Scientist: The target is a STAS domain-containing protein from Mycobacteriaceae: MTFRRPRTRRRHRDRARFVCRVEHSTTIVAVRGDIDGSNAYDLLQEARGRTVIRHAPLILDLTAVTFLGADGLRTLLAISRRHASTAPPWIVVPGRAASRLLQIGDTARQIPTAESVHEALTILFWDDLVNG

The starting design is a nanobody: QVQLVESGGGLVQAGGSLRLSCAASGRTDSIDSSGWFRQAPGKEREFVAVVRTSDGKTDYAHSVKGRFTISRDNAKNTVYLQMNSLKPEDTAVYYCAVRYKRQGNYLPIYWGQGTQVTVSS

This is the structural model for those sequences.
């Protein structure tokens, strides 16, 4: 059964949206809205799909995220722990909302971050130069 | 841990030259590349130049090719940026950075405190 949005009101599961684009051979997955228990699985599937299937570096852009809950943090940590050393690198651009949670919940700095998409692209460029 | 000590910034007239230095000390034996980035007021931090430790391979931002030269003294663990034909748009805080070998997904890059370069017209 194909689901559509037949009404003008948003539902809880539509509290965040994901868009993807490619810049300089890097996949950028941009998230907008709130990430909580109702949508954290979509975040994991999108991130894992891009990291594994395309074999391209990934930037997870959370700069337009207004809320990141504990389930969102757990999802990011799970992605980091499952990231194979042979897989292309990934970087999170957390933005204001996600930065607060990462400071508290990722004290071991398991999740790689950058301050902007531009910086993330630069870091990945540097990694490709050294490891390419 | 690594400590990065930057020097050589200052005020210079357009067309002039400056040489930036960045001395690395402490944990230096696994640094695989070193570089310079810069940040002008109101702009994002941007790549300027990089040099790979193992073979000295370099790369440059398009805006500085032919004018800037990065080099490294492996014995001193020091990286340099020779900046010639300076233009007012080169005005920025210049940051030294070093990269260690990638460790799984973690991309360990360490930044210096920065040194101001101001190019007057």
């Amino acid at each position: 059964m194909t689901f559509r949005r037949p009404r003008t009101r948003r539902r809880h599961r539509d509290r965040a949206r994901f868009v993807c684009r490619v810049e300089h051979s890097t996949t950028i997955v941009a998230v907008r809205g709130d990430i909580d228990g109702s949508n954290a699985y979509d975040l994991l599937q999108e991130a894992r799909g891009r990291t594994v299937i395309r074999h391209a570096p990934l930037i997870l852009d959370l700069t337009a995220v207004t809320f990141l809950g504990a389930d969102g943090l757990r999802t990011l940590l799970a992605i980091s722990r499952r990231h194979a050393s042979t897989a292309p690198p990934w970087i999170v651009v957390p933005g204001r909302a996600a930065s607060r949670l990462l400071q508290i919940g990722d004290t071991a700095r398991q999740i790689p971050t950058a301050e902007s998409v531009h910086e993330a692209l630069t870091i990945l460029f540097w990694d490709d130069l050294v490891n390419g | 841990q690594v400590q990065l000590v930057e020097s050589g910034g200052g005020l210079v007239q357009a067309g002039g030259s400056l040489r930036l230095s960045c001395a690395a000390s402490g944990r230096t034996d696994s640094i695989d590349s070193s570089g310079w980035f810069r940040q002008a007021p109101g702009k994002e931090r941007e790549f300027v130049a990089v040099v790979r430790t193992s073979d000295g391979k370099t790369d440059y931002a398009h805006s500085v090719k032919g004018r800037f030269t990065i080099s490294r003294d492996n014995a001193k663990n020091t990286v340099y940026l020779q900046m010639n034909s300076l233009k007012p748009e080169d005005t920025a805080v210049y940051y030294c950075a070093v990269r260690y070998k990638r460790q799984g997904n973690y991309l360990p890059i360490y930044w210096g405190q920065g040194t101001q370069v101001t190019v007057s017209s």

How does it sit on the target?

Colleague: All structures and binding effects here are computed by a prediction model, not measured in a laboratory. Numbering runs sequentially along each chain, without an antibody scheme.

The binder covers the target's C-terminal helix. Binder Ser33, Phe37, Val50, Ala97, Arg99 and Ile109 surround target Trp126, while binder Arg99 and Arg102 form salt bridges with target Asp127. The CDR2 loop meets target Leu129 and Val130, and CDR3 reaches across to target His83 and Pro112. Each design is compared with its parent, the best design so far.

Scientist: What does Arg52Lys do in CDR2?

Colleague: Predicted binding is about the same. The arginine hydrogen-bonds to the backbone of target Leu129 and rests against Val130, whereas lysine bonds to the Val130 backbone. Either long, positive side chain seems to suit this helix end. The parent stays.

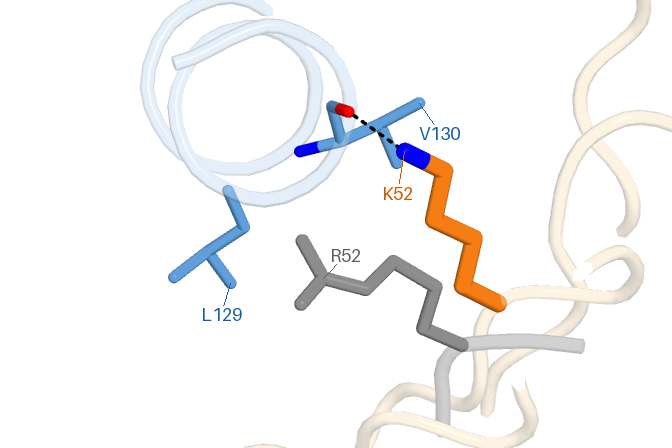
Arg52Lys, with the old side chain in gray, the new one in orange, and target Leu129 and Val130 in blue. The close-ups each come from a single predicted structure, whose polar contacts are dashed; the text goes by what most predictions agree on, which may be fewer bonds.

Scientist: And Ser33Trp in CDR1?

Colleague: It is predicted to diminish binding, so it is dropped. Serine lies against target Trp126 and hydrogen-bonds to it. The new tryptophan cannot be placed reliably, so crowding by its large ring is only a plausible explanation.

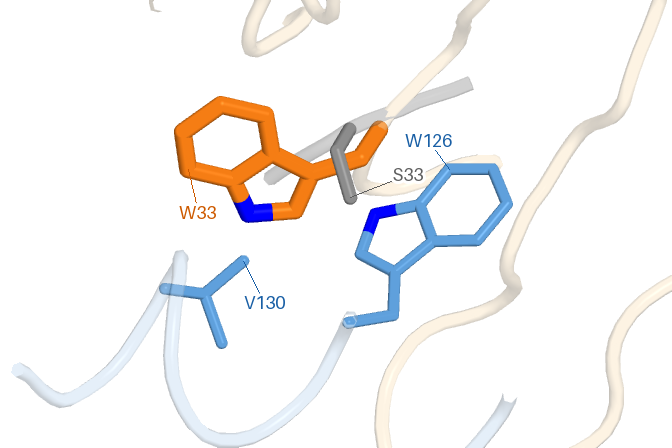
Ser33Trp, shown with target Trp126 and Val130.

Scientist: What about Gly35Ile in CDR1 together with Asn105Asp in CDR3?

Colleague: Predicted binding is much weaker, and neither edit is kept. In the parent, binder Gly35 grazes target Trp126, while binder Asn105 hydrogen-bonds to target His83 and the Trp90 backbone. The new design's placement is uncertain, and this pair alone cannot tell us which edit is responsible.

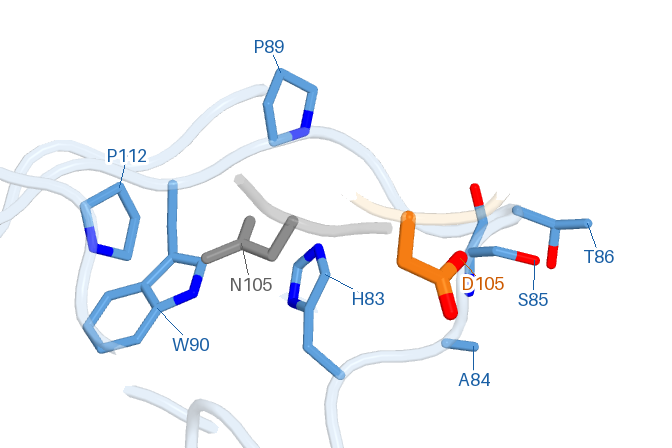
Asn105Asp laid onto the parent's pose, with target residues including His83, Trp90 and Pro112.

Scientist: How does Asn105Asp fare alone?

Colleague: Predicted binding hardly changes, and the parent stays. Aspartate gives up the asparagine's hydrogen bonds but finds target Ser80 and still touches Pro112. That points to Gly35Ile, alone or in combination, as the previous design's problem, perhaps because a branched side chain has no room beside target Trp126.

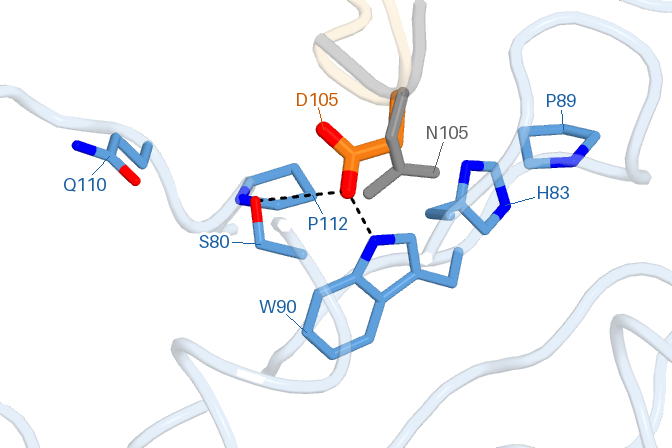
Asn105Asp among target residues including Ser80, His83, Trp90 and Pro112.

Scientist: And Asn105Tyr at the same position?

Colleague: This leaves predicted binding about level and is not kept. Tyrosine leans on target Ala84 in place of the asparagine's contacts, the binder shifts, and its Leu107 loses touch with target Asp127. The original hydrogen bonds at binder position 105 appear dispensable.

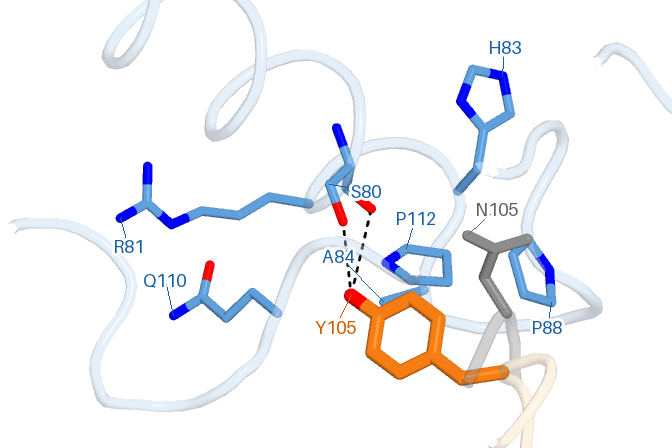
Asn105Tyr, with target residues including His83, Ala84 and Pro112.

Scientist: What happens with Arg102Gly in CDR3?

Colleague: There is little change in predicted binding, so the parent remains. Glycine gives up the salt bridge to target Asp127 and the contact with Pro89. The binder moves, and its Phe47 gains target Leu129, which may offset some of the loss.

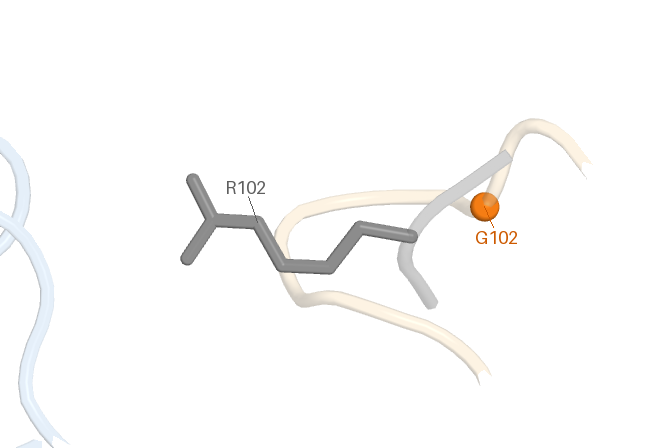
Arg102Gly, with the parent laid onto the new pose and no target residue near enough to draw.

Scientist: What about Leu107Ile, also in CDR3?

Colleague: Predicted binding is stronger, and this design becomes the parent. Leucine touches target Ile91, Ile123 and Asp127, and isoleucine keeps Ile123 and Asp127. Elsewhere, binder Phe47 gains target Leu129, binder Arg99 gains target Val130, and binder Asn105 trades its hydrogen bond to target Trp90 for Ser80. Isoleucine is similarly hydrophobic but branches closer to the backbone, which may seat the loop better.

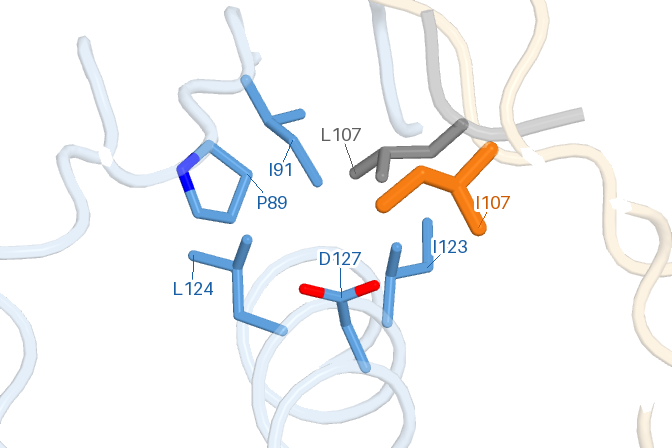
Leu107Ile, with target residues including Ile91, Ile123 and Asp127.

Scientist: How do Tyr106Arg and Pro108Ser fare together in that loop?

Colleague: The pair is predicted to boost binding, and both edits are carried forward. The parent's tyrosine only brushes target Pro112, whereas arginine hydrogen-bonds to target Ser80 and lies against Gln110. Neither proline nor serine at binder position 108 holds a lasting contact.

In the framework, binder Glu44 gains a hydrogen bond to target Ser116 and binder Arg45 a salt bridge with target Glu119, though binder Phe47 leaves target Phe125 and Leu129. Arginine's polar reach or a backbone freed from proline could help, but their contributions cannot be separated.

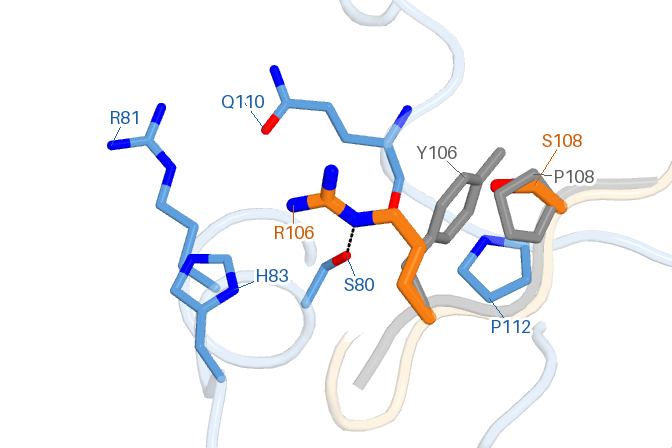
Tyr106Arg and Pro108Ser, with the parent laid onto the new pose and target residues including Ser80, Gln110 and Pro112.

Scientist: And Asp29Ser in CDR1 with Lys57Arg in CDR2?

Colleague: Predicted binding is essentially unchanged, and neither is kept. Binder position 29 has no stable partner before or after. The lysine just skims target Leu129, and the arginine settles on nothing, so both edits seem peripheral in this pose.

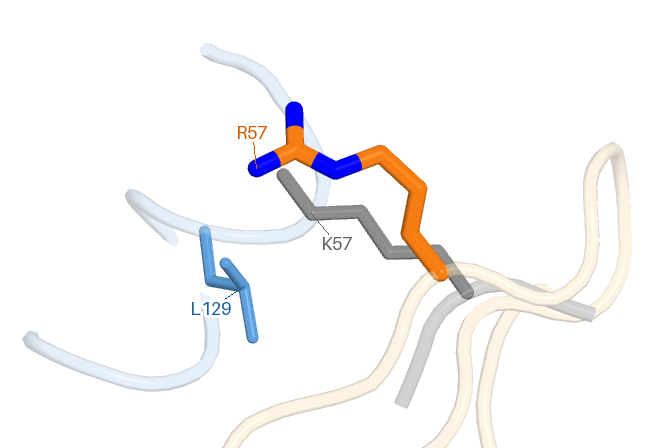
Lys57Arg, shown with target Leu129.

Scientist: What does Arg102Gly do on the current parent?

Colleague: Here predicted binding is stronger, making this the new parent. The arginine's salt bridge to target Asp127, contact with Pro89 and hydrogen bond to the Ala87 backbone all disappear, and glycine makes no lasting contact itself. The binder repositions, with its Phe47 regaining target Phe125 and Leu129 and its Asn105 meeting target Pro112, while some contacts with target Ser116, Thr122 and Val130 go.

Glycine's flexibility may let the remodelled loop settle better. The same edit is neutral in the starting design, so its value appears to depend on the edits around it.

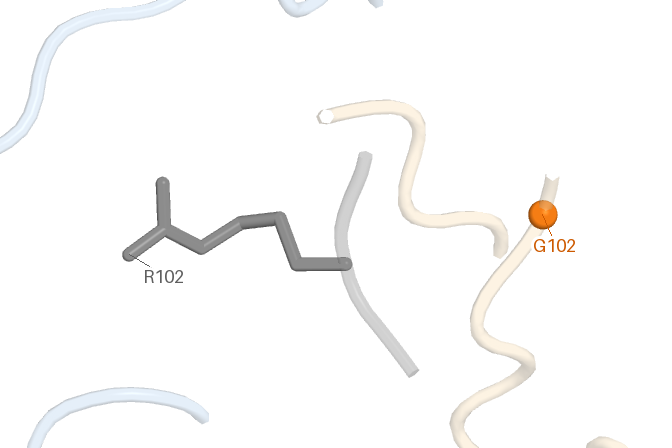
Arg102Gly, with the parent overlaid on the new pose and no target residue within drawing distance.

Scientist: What about Ser108Pro with Ile109Val in CDR3?

Colleague: They are predicted to diminish binding sharply, and both are dropped. Isoleucine spans target Ile123 and Trp126, but the shorter valine reaches only Trp126. Binder position 108 still has no regular partner, the pose moves, and binder Arg106 loses its packing against target Thr113. Lost hydrophobic contact, a stiffer loop or both could be responsible.

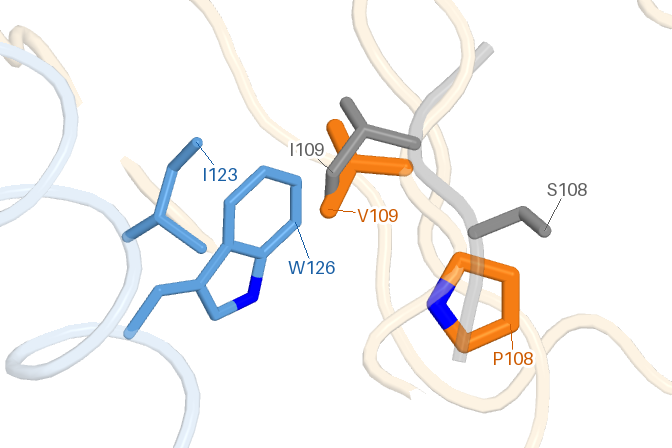
Ile109Val and Ser108Pro, with the parent laid onto the new pose beside target Ile123 and Trp126.

Scientist: And Ile109Thr by itself?

Colleague: Predicted binding is far weaker, so the parent stays. Threonine also keeps target Trp126 and loses Ile123. It is branched like isoleucine, but smaller and polar. This single edit suggests that the site needs a hydrophobic side chain long enough to bridge neighbouring turns of the target helix.

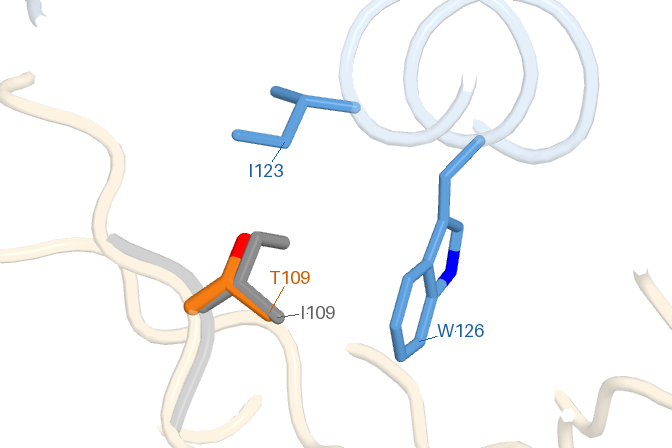
Ile109Thr, with the parent laid onto the new pose and target Ile123 and Trp126 shown.

Scientist: How does Ser34Ala fare in CDR1?

Colleague: It makes no real difference to predicted binding and is not adopted. Both residues have only a glancing contact with target Trp126, so the serine hydroxyl seems to contribute little here.

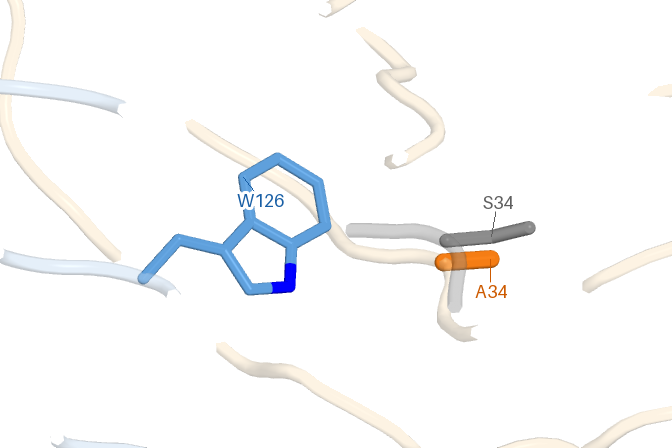
Ser34Ala, shown with target Trp126.

Scientist: What happens with Arg99Tyr in CDR3?

Colleague: It is predicted to diminish binding greatly, and arginine stays. Tyrosine still lies against target Trp126, but replaces the salt bridge to Asp127 with a hydrogen bond and packing. Binder Lys101 picks up a salt bridge to that aspartate without rescuing the design. The inference is that positive charge matters at position 99 itself, where arginine can both cover the ring and pair with the acid.

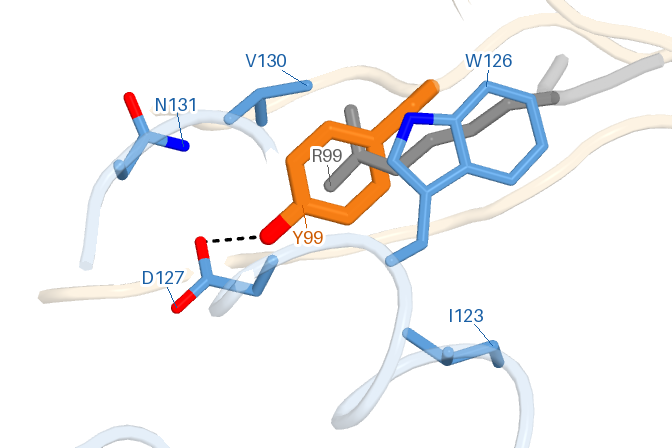
Arg99Tyr, with target residues including Trp126, Asp127 and Val130.

Scientist: What about Ser33Glu combined with Ile109Thr?

Colleague: Predicted binding is much weaker, and the pair is discarded. Glutamate touches target Trp126 without serine's hydrogen bond, and threonine again misses target Ile123. Binder Val50 and Arg52 also lose contacts at the helix end. Since Ile109Thr alone causes a large drop, glutamate's share is unclear.

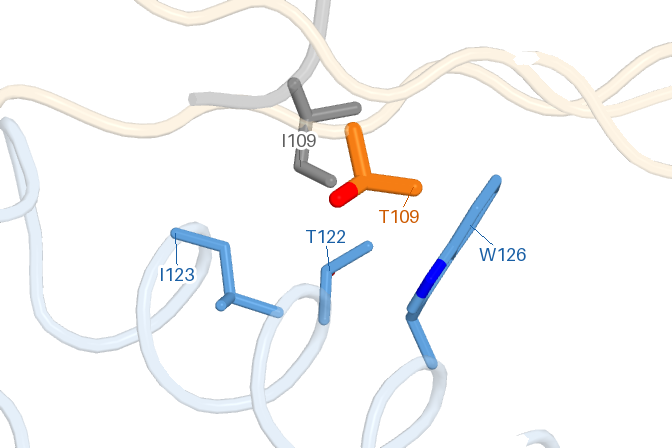
Ile109Thr, with target Thr122, Ile123 and Trp126.

Scientist: And Lys101Arg in CDR3?

Colleague: This edit is predicted to boost binding, and the design becomes the parent. Both side chains are positive, and neither engages the target consistently. Elsewhere, binder Arg106 stops packing against target Thr113. The contacts do not explain the gain.

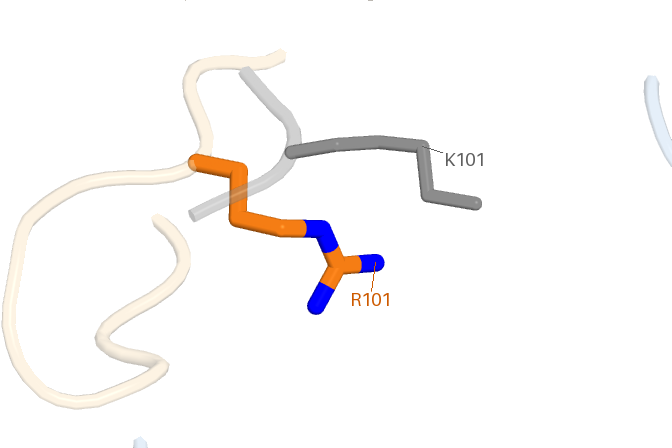
Lys101Arg, with no target residue close enough to show.

Scientist: What does Ser108Leu do?

Colleague: Predicted binding becomes far weaker, so serine stays. In this parent it lightly touches target Glu119 and Ile123, while leucine finds no stable contact. Binder Asn105 rearranges its bonds around target Arg109 and Gln110, and binder Arg52 and Lys57 lose hydrogen bonds to target Asn131 and Val130, respectively. The bulkier hydrophobic side chain may disturb how the loop sits, with effects reaching CDR2.

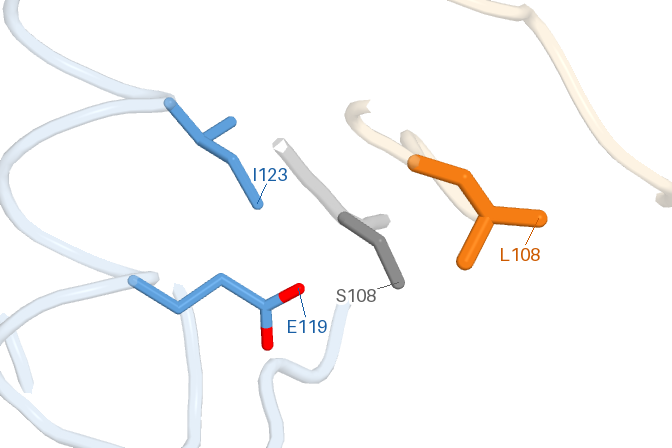
Ser108Leu, shown with target Glu119 and Ile123.

Scientist: How about Ser33Leu in CDR1?

Colleague: Predicted binding is weaker, and the edit is not kept. Leucine touches target Trp126 and Val130, but its side chain cannot make serine's hydrogen bond to Trp126. Together with the tryptophan result, this suggests that a small polar residue fits better than added bulk.

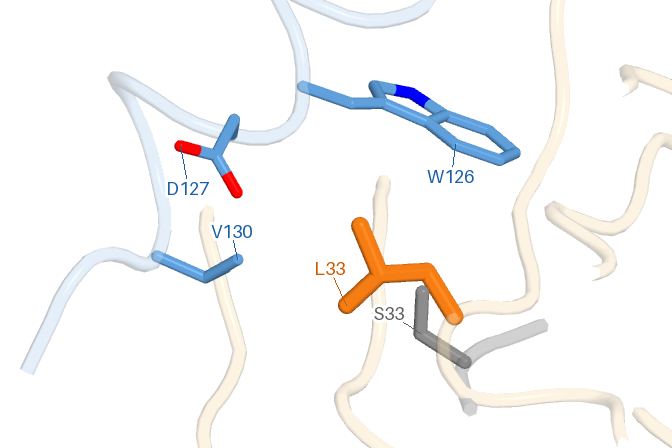
Ser33Leu, with target Trp126, Asp127 and Val130.

Scientist: Which design is best overall?

Colleague: The one carrying Lys101Arg, Arg102Gly, Tyr106Arg, Leu107Ile and Pro108Ser, all in CDR3. Its predicted binding is much stronger than the starting design's, and its interface is modelled with confidence. Its sequence is: QVQLVESGGGLVQAGGSLRLSCAASGRTDSIDSSGWFRQAPGKEREFVAVVRTSDGKTDYAHSVKGRFTISRDNAKNTVYLQMNSLKPEDTAVYYCAVRYRGQGNRISIYWGQGTQVTVSS

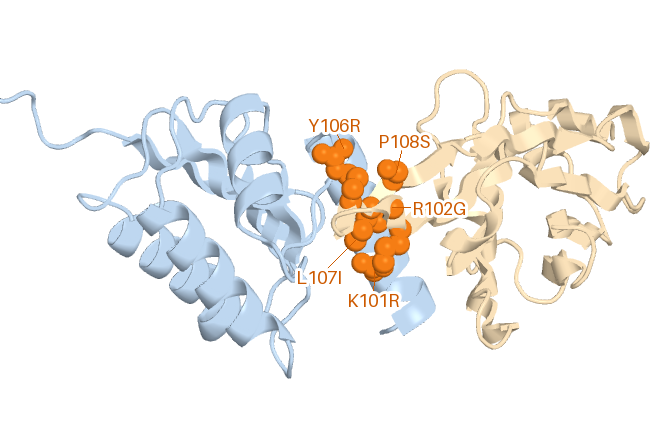
The whole final complex, with the target in pale blue, the binder in pale orange and side chains that differ from the start as orange spheres.

Scientist: So what does this target want from a binder?

Colleague: The predictions favor a close fit around target Trp126. On the binder, that means a small hydrogen-bonding serine at 33, an arginine at 99 that also pairs with target Asp127, and a hydrophobic isoleucine at 109 that also reaches target Ile123. Binder Phe37, Val50 and Ala97 complete the nonpolar lining, and binder Phe47 covers target Phe125 and Leu129. Binder Arg52 and Lys57 offer hydrogen bonds to the helix end.

They also favor a CDR3 lying along target residues 109 to 115. In the best design, binder Asn105 and Ile107 pair their backbones with target Thr113, the isoleucine contacts target Ile91 and Ile123, and binder Arg106 forms a salt bridge with target Glu115. Binder Gly102 and Ser108 may help by allowing that loop shape.

The predictions argue against bulk at binder position 33, tyrosine at 99, leucine at 108, a smaller polar residue at 109, and probably isoleucine in place of Gly35. They also favor revisiting a neutral edit once its neighbours have changed.